# Shaping a minibinder for ribosomal protein bS20

The starting design was a 92-residue minibinder that laid its third helix against the helices of its target, the bacterial small ribosomal subunit protein bS20. All structures and binding outcomes here were computed, not measured.

Target sequence: MPNIKSSERSVITDALRRSRNTSTKSEVRTVVRKTAESVQGGNKATAENLLVAAYKTIDKAVAKGVIHKNAAARKKSRLAKKINAL

Starting binder: SAIELLEGAIDTLKELLDGGSDDYGRIKRIARRGKRYAKRSVREDGYSEQSIFLLEFYLDNIREIVDDDPPDLDEIKEVVRQARKTLKRILQ

The two are predicted to dock like this:
Amino acid sequence: MPNIKSSERSVITDALRRSRNTSTKSEVRTVVRKTAESVQGGNKATAENLLVAAYKTIDKAVAKGVIHKNAAARKKSRLAKKINAL
Amino acid sequence: SAIELLEGAIDTLKELLDGGSDDYGRIKRIARRGKRYAKRSVREDGYSEQSIFLLEFYLDNIREIVDDDPPDLDEIKEVVRQARKTLKRILQ
């Protein structure tokens, strides 16, 4: 029979879920940060390429339920606004 | 000036993190205050929104990371390092 009690299994499962969610959030922050930093470099084509990759990562995080749809829309809008002004 | 207050906030964050602080509430409060100083530097000190944009972005990131479970201190340290580098560029 399994050696893990139902309550211990829930603690382990919750910890794994928290770890995956934190990893997804960190990945989003990294791609968004790199895109924002490319704006300071002034190369619009480079910044637009990074923005496309950031959109994909943000959309995956929304699909996983890790980031709220409204927060995702705000992140995308802030980046796009700055890139379009280049 | 507001830009000097912003520099002080970012320096304090660096000092806390270099000292091994895990007082995430304090870190979050300093980052929030720093964002207010960044906005004030545009309004009061004549800095452009374009030049300050990345600093506000880094301060928002710090505020998000401290809410993770658990927060990644190395990620916060990296963001603070980038904020200091960006501020030095603006101030030169």

At the center, binder Phe53, Leu54, Phe57 and Tyr58 covered a patch around target Val32, Ala36 and Glu37. Binder Asp60, Glu64, Asp68, Asp69 and Glu75 formed salt bridges with a basic surface comprising target Arg18, Arg29, Lys75 and Arg78. Below, residues belong to the binder unless labeled as the target's.

## 1. Asp60Gln

With Asp60Gln, the binder was expected to bind far less tightly than the starting design. On helix 3, Asp60 had formed a salt bridge with target Arg78, whereas neutral glutamine found no steady partner. The negative charge probably mattered here, and the starting design remained the running best.

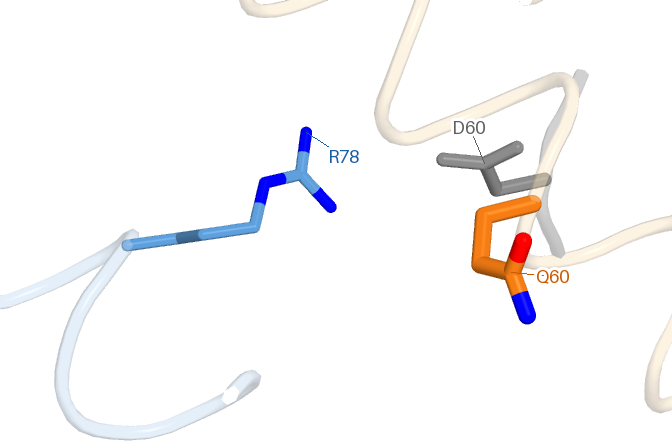
Asp60Gln beside target Arg78, with the old side chain gray, the new one orange and target residues blue. Here and below, any dashes link polar atoms that lie close in one sampled model; the discussion ignores those that don't recur across predictions.

## 2. Glu75Trp

Relative to the running best, Glu75Trp greatly weakened the predicted association. Glu75, on helix 4, had hydrogen-bonded to target Ser26 and paired with target Arg29. The mutant could not be placed reliably on the target, perhaps because the bulky indole ring did not fit.

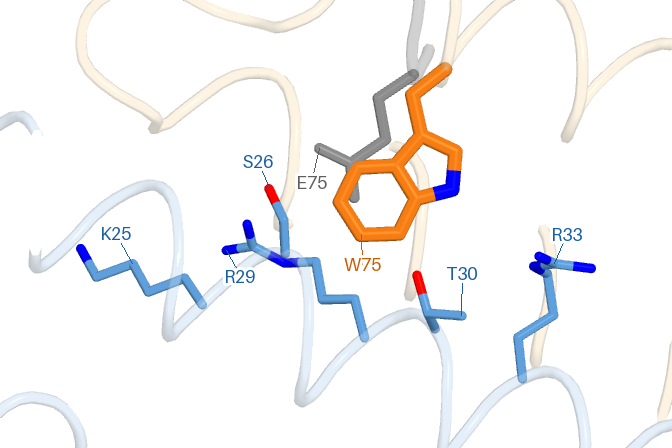
Glu75Trp near target Ser26, Arg29 and Arg33.

## 3. Leu54Pro and Asp72Ser

Binding was modeled for Leu54Pro with Asp72Ser, and the pair helped. Proline kept leucine's contacts with target Ala36, Glu37 and Gln40, while loop position 72 had no steady partner before or after. Elsewhere, Gln50 reached target Val39, Phe53 reached target Leu79, and Asn61 hydrogen-bonded to the backbone of target Arg29.

Proline usually disrupts helices but is better tolerated near their beginnings, and here it may have adjusted how helix 3 sat. Neither change could be credited alone, and both were carried forward.

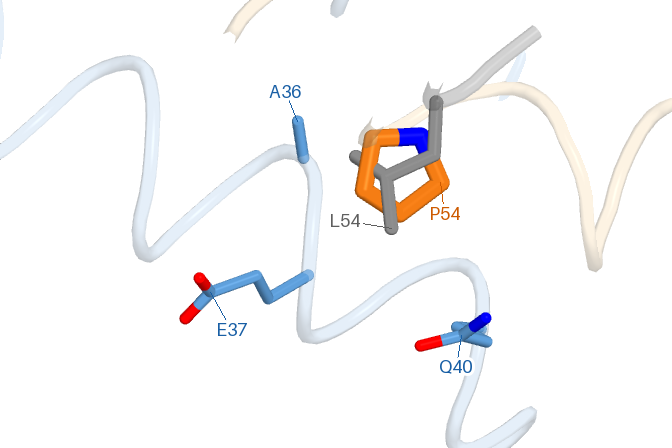
Leu54Pro against target Ala36, Glu37 and Gln40.

## 4. Leu55Phe

The Leu55Phe change boosted predicted affinity and joined the running best. Neither side chain at this helix 3 position made steady contact with the target, although Glu75 gained packing against target Ser26. The contacts offered no direct explanation, so the effect may have been indirect.

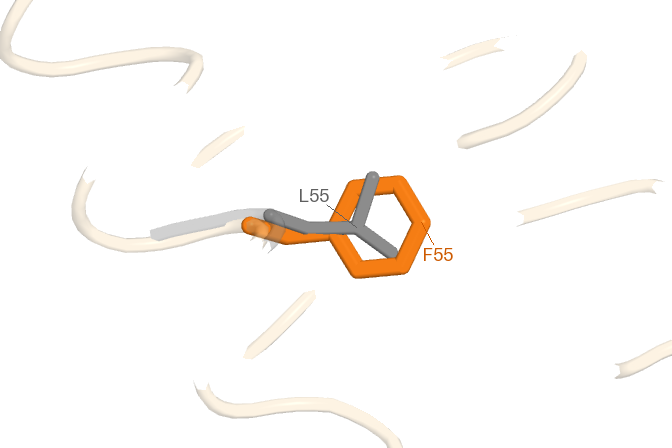
Leu55Phe, with no target residue close enough to be drawn.

## 5. Ser51Ala

With Ser51Ala, the binder was expected to bind about as tightly, and serine stayed. Both residues made a backbone hydrogen bond from helix 3 to target Gln40, which suggested that the serine hydroxyl was dispensable.

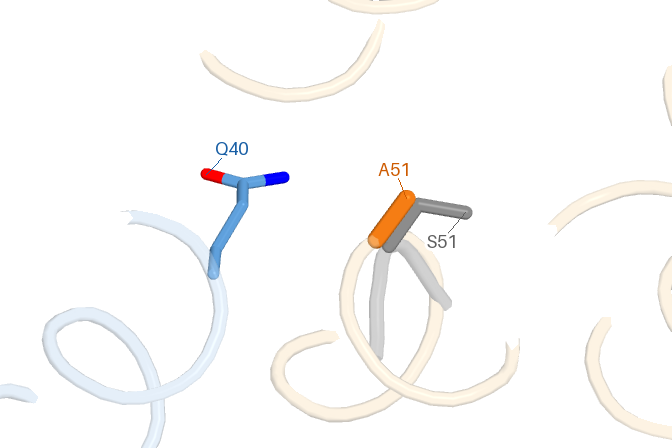
Ser51Ala beside target Gln40.

## 6. Pro54Leu and Glu64Gln

Relative to the running best, Pro54Leu with Glu64Gln sharply weakened the modeled association. On helix 3, Gln64 still lay against target Arg29 but lacked glutamate's salt bridges to target Arg29 and Lys75. Leucine touched the same residues as proline, yet Ser51 and Asn61 lost their hydrogen bonds and Phe53 left target Leu79. Both lost charge and a shifted helix could have contributed.

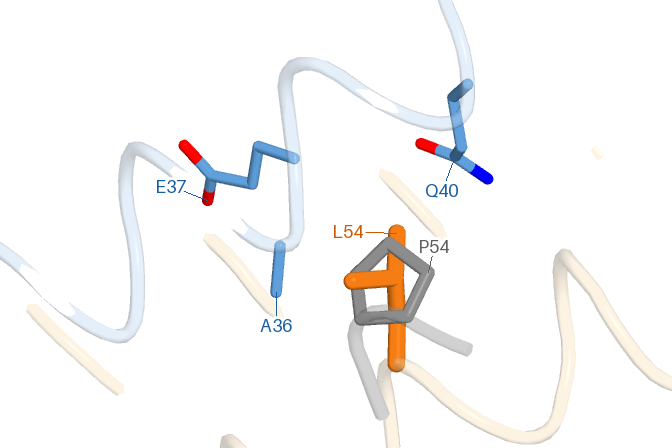
Pro54Leu against target Ala36, Glu37 and Gln40.

## 7. Lys35Tyr and Pro54Lys

Binding was computed for Lys35Tyr with Pro54Lys, which hurt it badly and left no dependable pose. Lys35, on helix 2, had sat near the like charge of target Arg78, and Pro54 had rested against target Ala36, Glu37 and Gln40. Any relief from repulsion may have been outweighed by putting a long, charged side chain into that packed site.

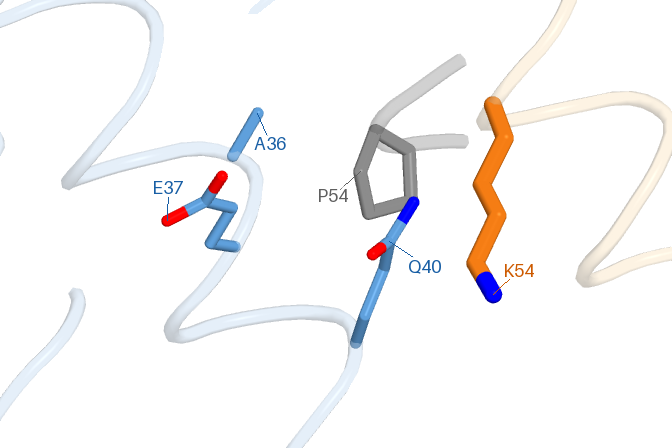
Pro54Lys near target Ala36, Glu37 and Gln40.

## 8. Phe53Tyr and Ile65Phe

The Phe53Tyr and Ile65Phe changes, both on helix 3, severely compromised predicted affinity. Phe53 had nestled among target Ala36, Val39, Leu79 and Lys82, and Ile65 had leaned on target Arg29. The mutant's placement was uncertain. A hydroxyl in a largely nonpolar site, or an oversized ring at position 65, might have been responsible.

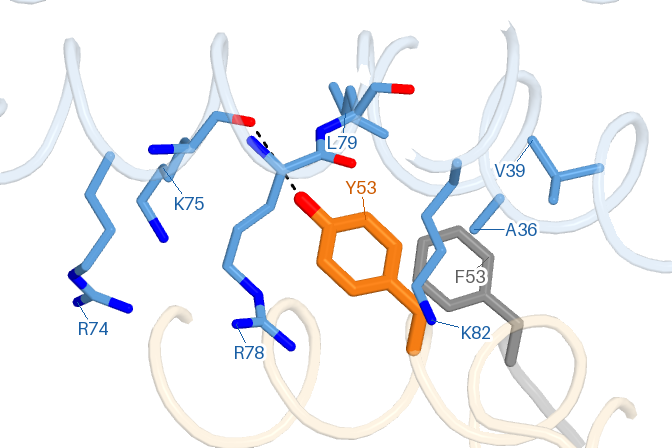
Phe53Tyr among target Ala36, Val39, Leu79 and Lys82.

## 9. Asn61Glu

With Asn61Glu, the binder was expected to bind less tightly. This helix 3 residue gained packing and a salt bridge with target Arg33 but lost its hydrogen bond to the backbone of target Arg29, against which Glu64 also stopped packing. Asparagine's amide can donate a hydrogen bond and a carboxylate cannot, so the new ion pair was apparently a poor trade.

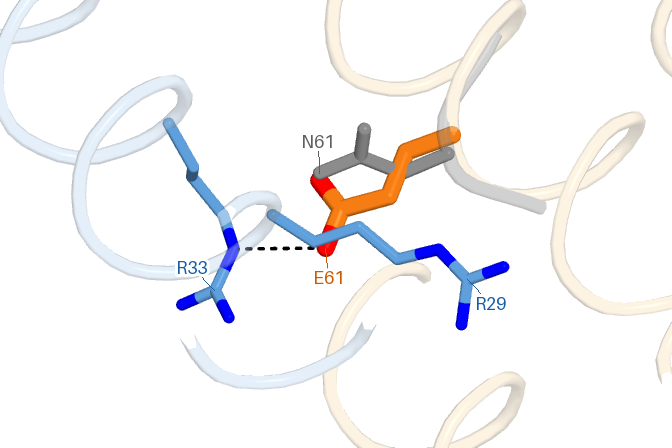
Asn61Glu beside target Arg29 and Arg33.

## 10. Asn61Trp and Gln82Asp

Relative to the running best, Asn61Trp with Gln82Asp weakened the predicted association. Tryptophan spread across target Arg29, Val32 and Lys75 but gave up the backbone hydrogen bond. On helix 4, where Gln82 had only grazed the target, aspartate paired with target Arg29 and Arg33.

Neighboring contacts shifted too: Glu64 exchanged target Arg29 for target Arg74, and Glu56 lost its salt bridge to target Arg78. The added contacts seemingly did not repay those displaced.

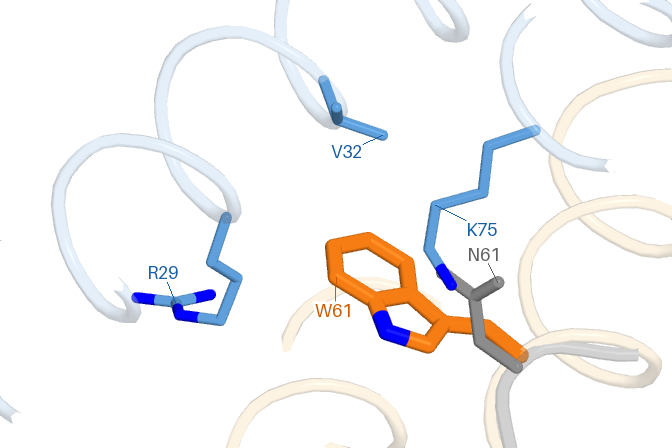
Asn61Trp near target Arg29, Val32 and Lys75, with the old binder laid onto the new pose.

## 11. Arg89Ser

Binding was modeled for Arg89Ser, which neither helped nor hurt appreciably, so arginine stayed. Both side chains merely brushed target Gln40 from helix 4, consistent with a peripheral role.

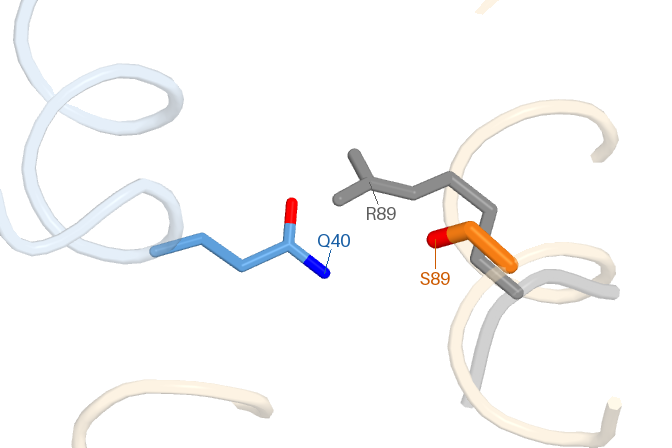
Arg89Ser near target Gln40.

## 12. Tyr47Arg and Glu75Lys

The Tyr47Arg and Glu75Lys changes left predicted affinity about the same and were not kept. Loop position 47 had no steady contact either way. Lys75 lost the salt bridge to target Arg29 and the packing on target Ser26, but still hydrogen-bonded to that serine. Gln82 meanwhile gained a hydrogen bond and packing with target Arg33, possibly compensating. A negative charge at position 75 thus appeared nonessential.

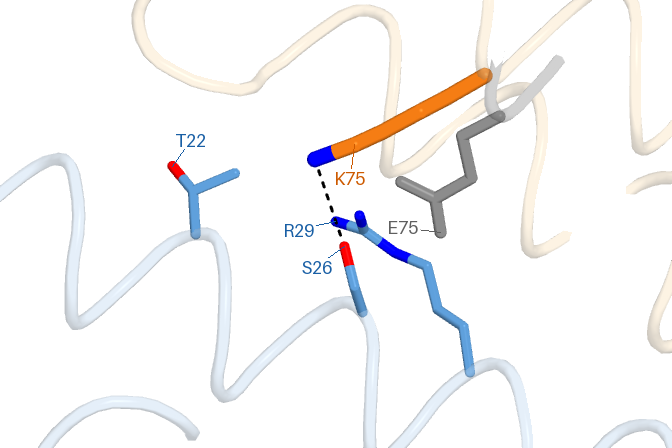
Glu75Lys near target Thr22, Ser26 and Arg29.

## 13. Phe57Lys and Gln82Tyr

With Phe57Lys and Gln82Tyr, the binder was expected to bind far less tightly, and no trustworthy pose emerged. Gln82 had been marginal, but Phe57 had covered target Val32, Ala36, Arg78 and Leu79. Burying a positive charge at this largely nonpolar center was the likelier cause, though the changes were not separated.

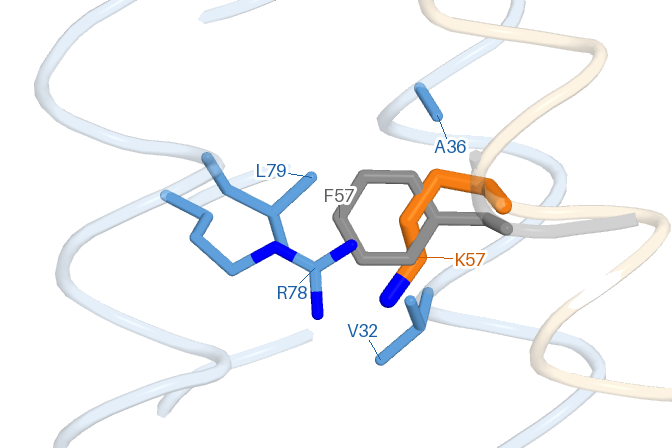
Phe57Lys near target Val32, Ala36, Arg78 and Leu79, with the mutant laid onto the earlier design's pose.

## 14. Glu49Lys and Asp68Glu

Relative to the running best, Glu49Lys with Asp68Glu weakened the computed association. Reversing the charge at position 49, early in helix 3, removed a salt bridge to target Lys82. In the loop, Glu68 preserved aspartate's pairing with target Arg29 but not its packing on target Thr22. Either loss could have mattered.

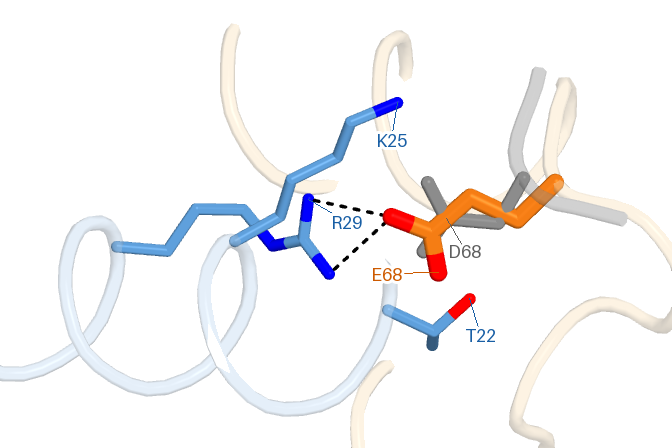
Asp68Glu near target Thr22, Lys25 and Arg29.

## 15. Phe57Val

Binding was modeled for Phe57Val, which helped and was carried forward. Valine kept target Val32 and Ala36 as partners, gave up target Arg78 and Leu79, and picked up target Arg33. The gain came even though Glu56 lost its salt bridge to target Arg78. A compact nonpolar side chain may have let helix 3 settle more comfortably against the target.

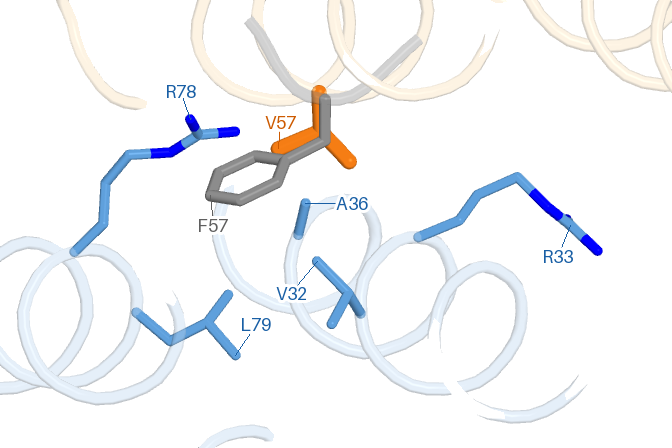
Phe57Val among target Val32, Arg33, Ala36, Arg78 and Leu79.

## 16. Asn61Lys

The Asn61Lys change severely compromised predicted affinity. Asparagine had packed against target Arg29 and hydrogen-bonded to its backbone, whereas the mutant could not be positioned with confidence. Lysine was plausibly too long to reproduce that bond, and nearby target arginines may have repelled it.

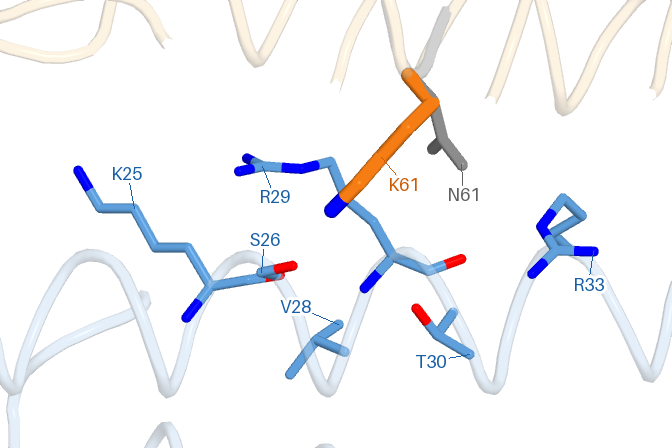
Asn61Lys near target Lys25, Arg29 and Arg33, with the mutant laid onto the earlier design's pose.

## What the target wants from a binder

The best design overall was mutant 15, carrying Leu54Pro, Leu55Phe, Phe57Val and Asp72Ser. It was predicted to bind far better than the starting design, with a confidently modeled interface.

Final binder: SAIELLEGAIDTLKELLDGGSDDYGRIKRIARRGKRYAKRSVREDGYSEQSIFPFEVYLDNIREIVDDDPPSLDEIKEVVRQARKTLKRILQ

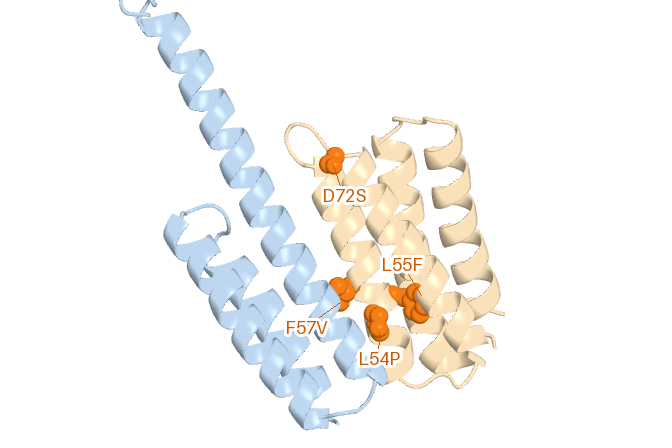
The final complex, with the target pale blue, the binder pale orange and side chains that differ from the start as orange spheres.

The predictions favored a nonpolar center on helix 3, with Phe53 against target Val39 and Leu79 and a compact Val57 over target Val32 and Ala36. They also favored Pro54, introduced together with Ser72, and Phe55, which lay outside the direct contacts. At position 61, asparagine, with its hydrogen bond to the backbone of target Arg29, outperformed every replacement tried.

Around that center, the favored designs matched acidic side chains to basic ones: Asp60 to target Arg78 most clearly and, judging from paired changes, Glu64 to target Arg29 and Lys75, and Glu49 to target Lys82. Positions 51 and 89 tolerated the smaller residues tried.

The predictions argued against neutralizing Asp60, lengthening residue 61 or placing tryptophan at position 75. Less certainly, because the changes came in pairs, they also disfavored lysine at position 54 or 57 and larger side chains at positions 53 and 65.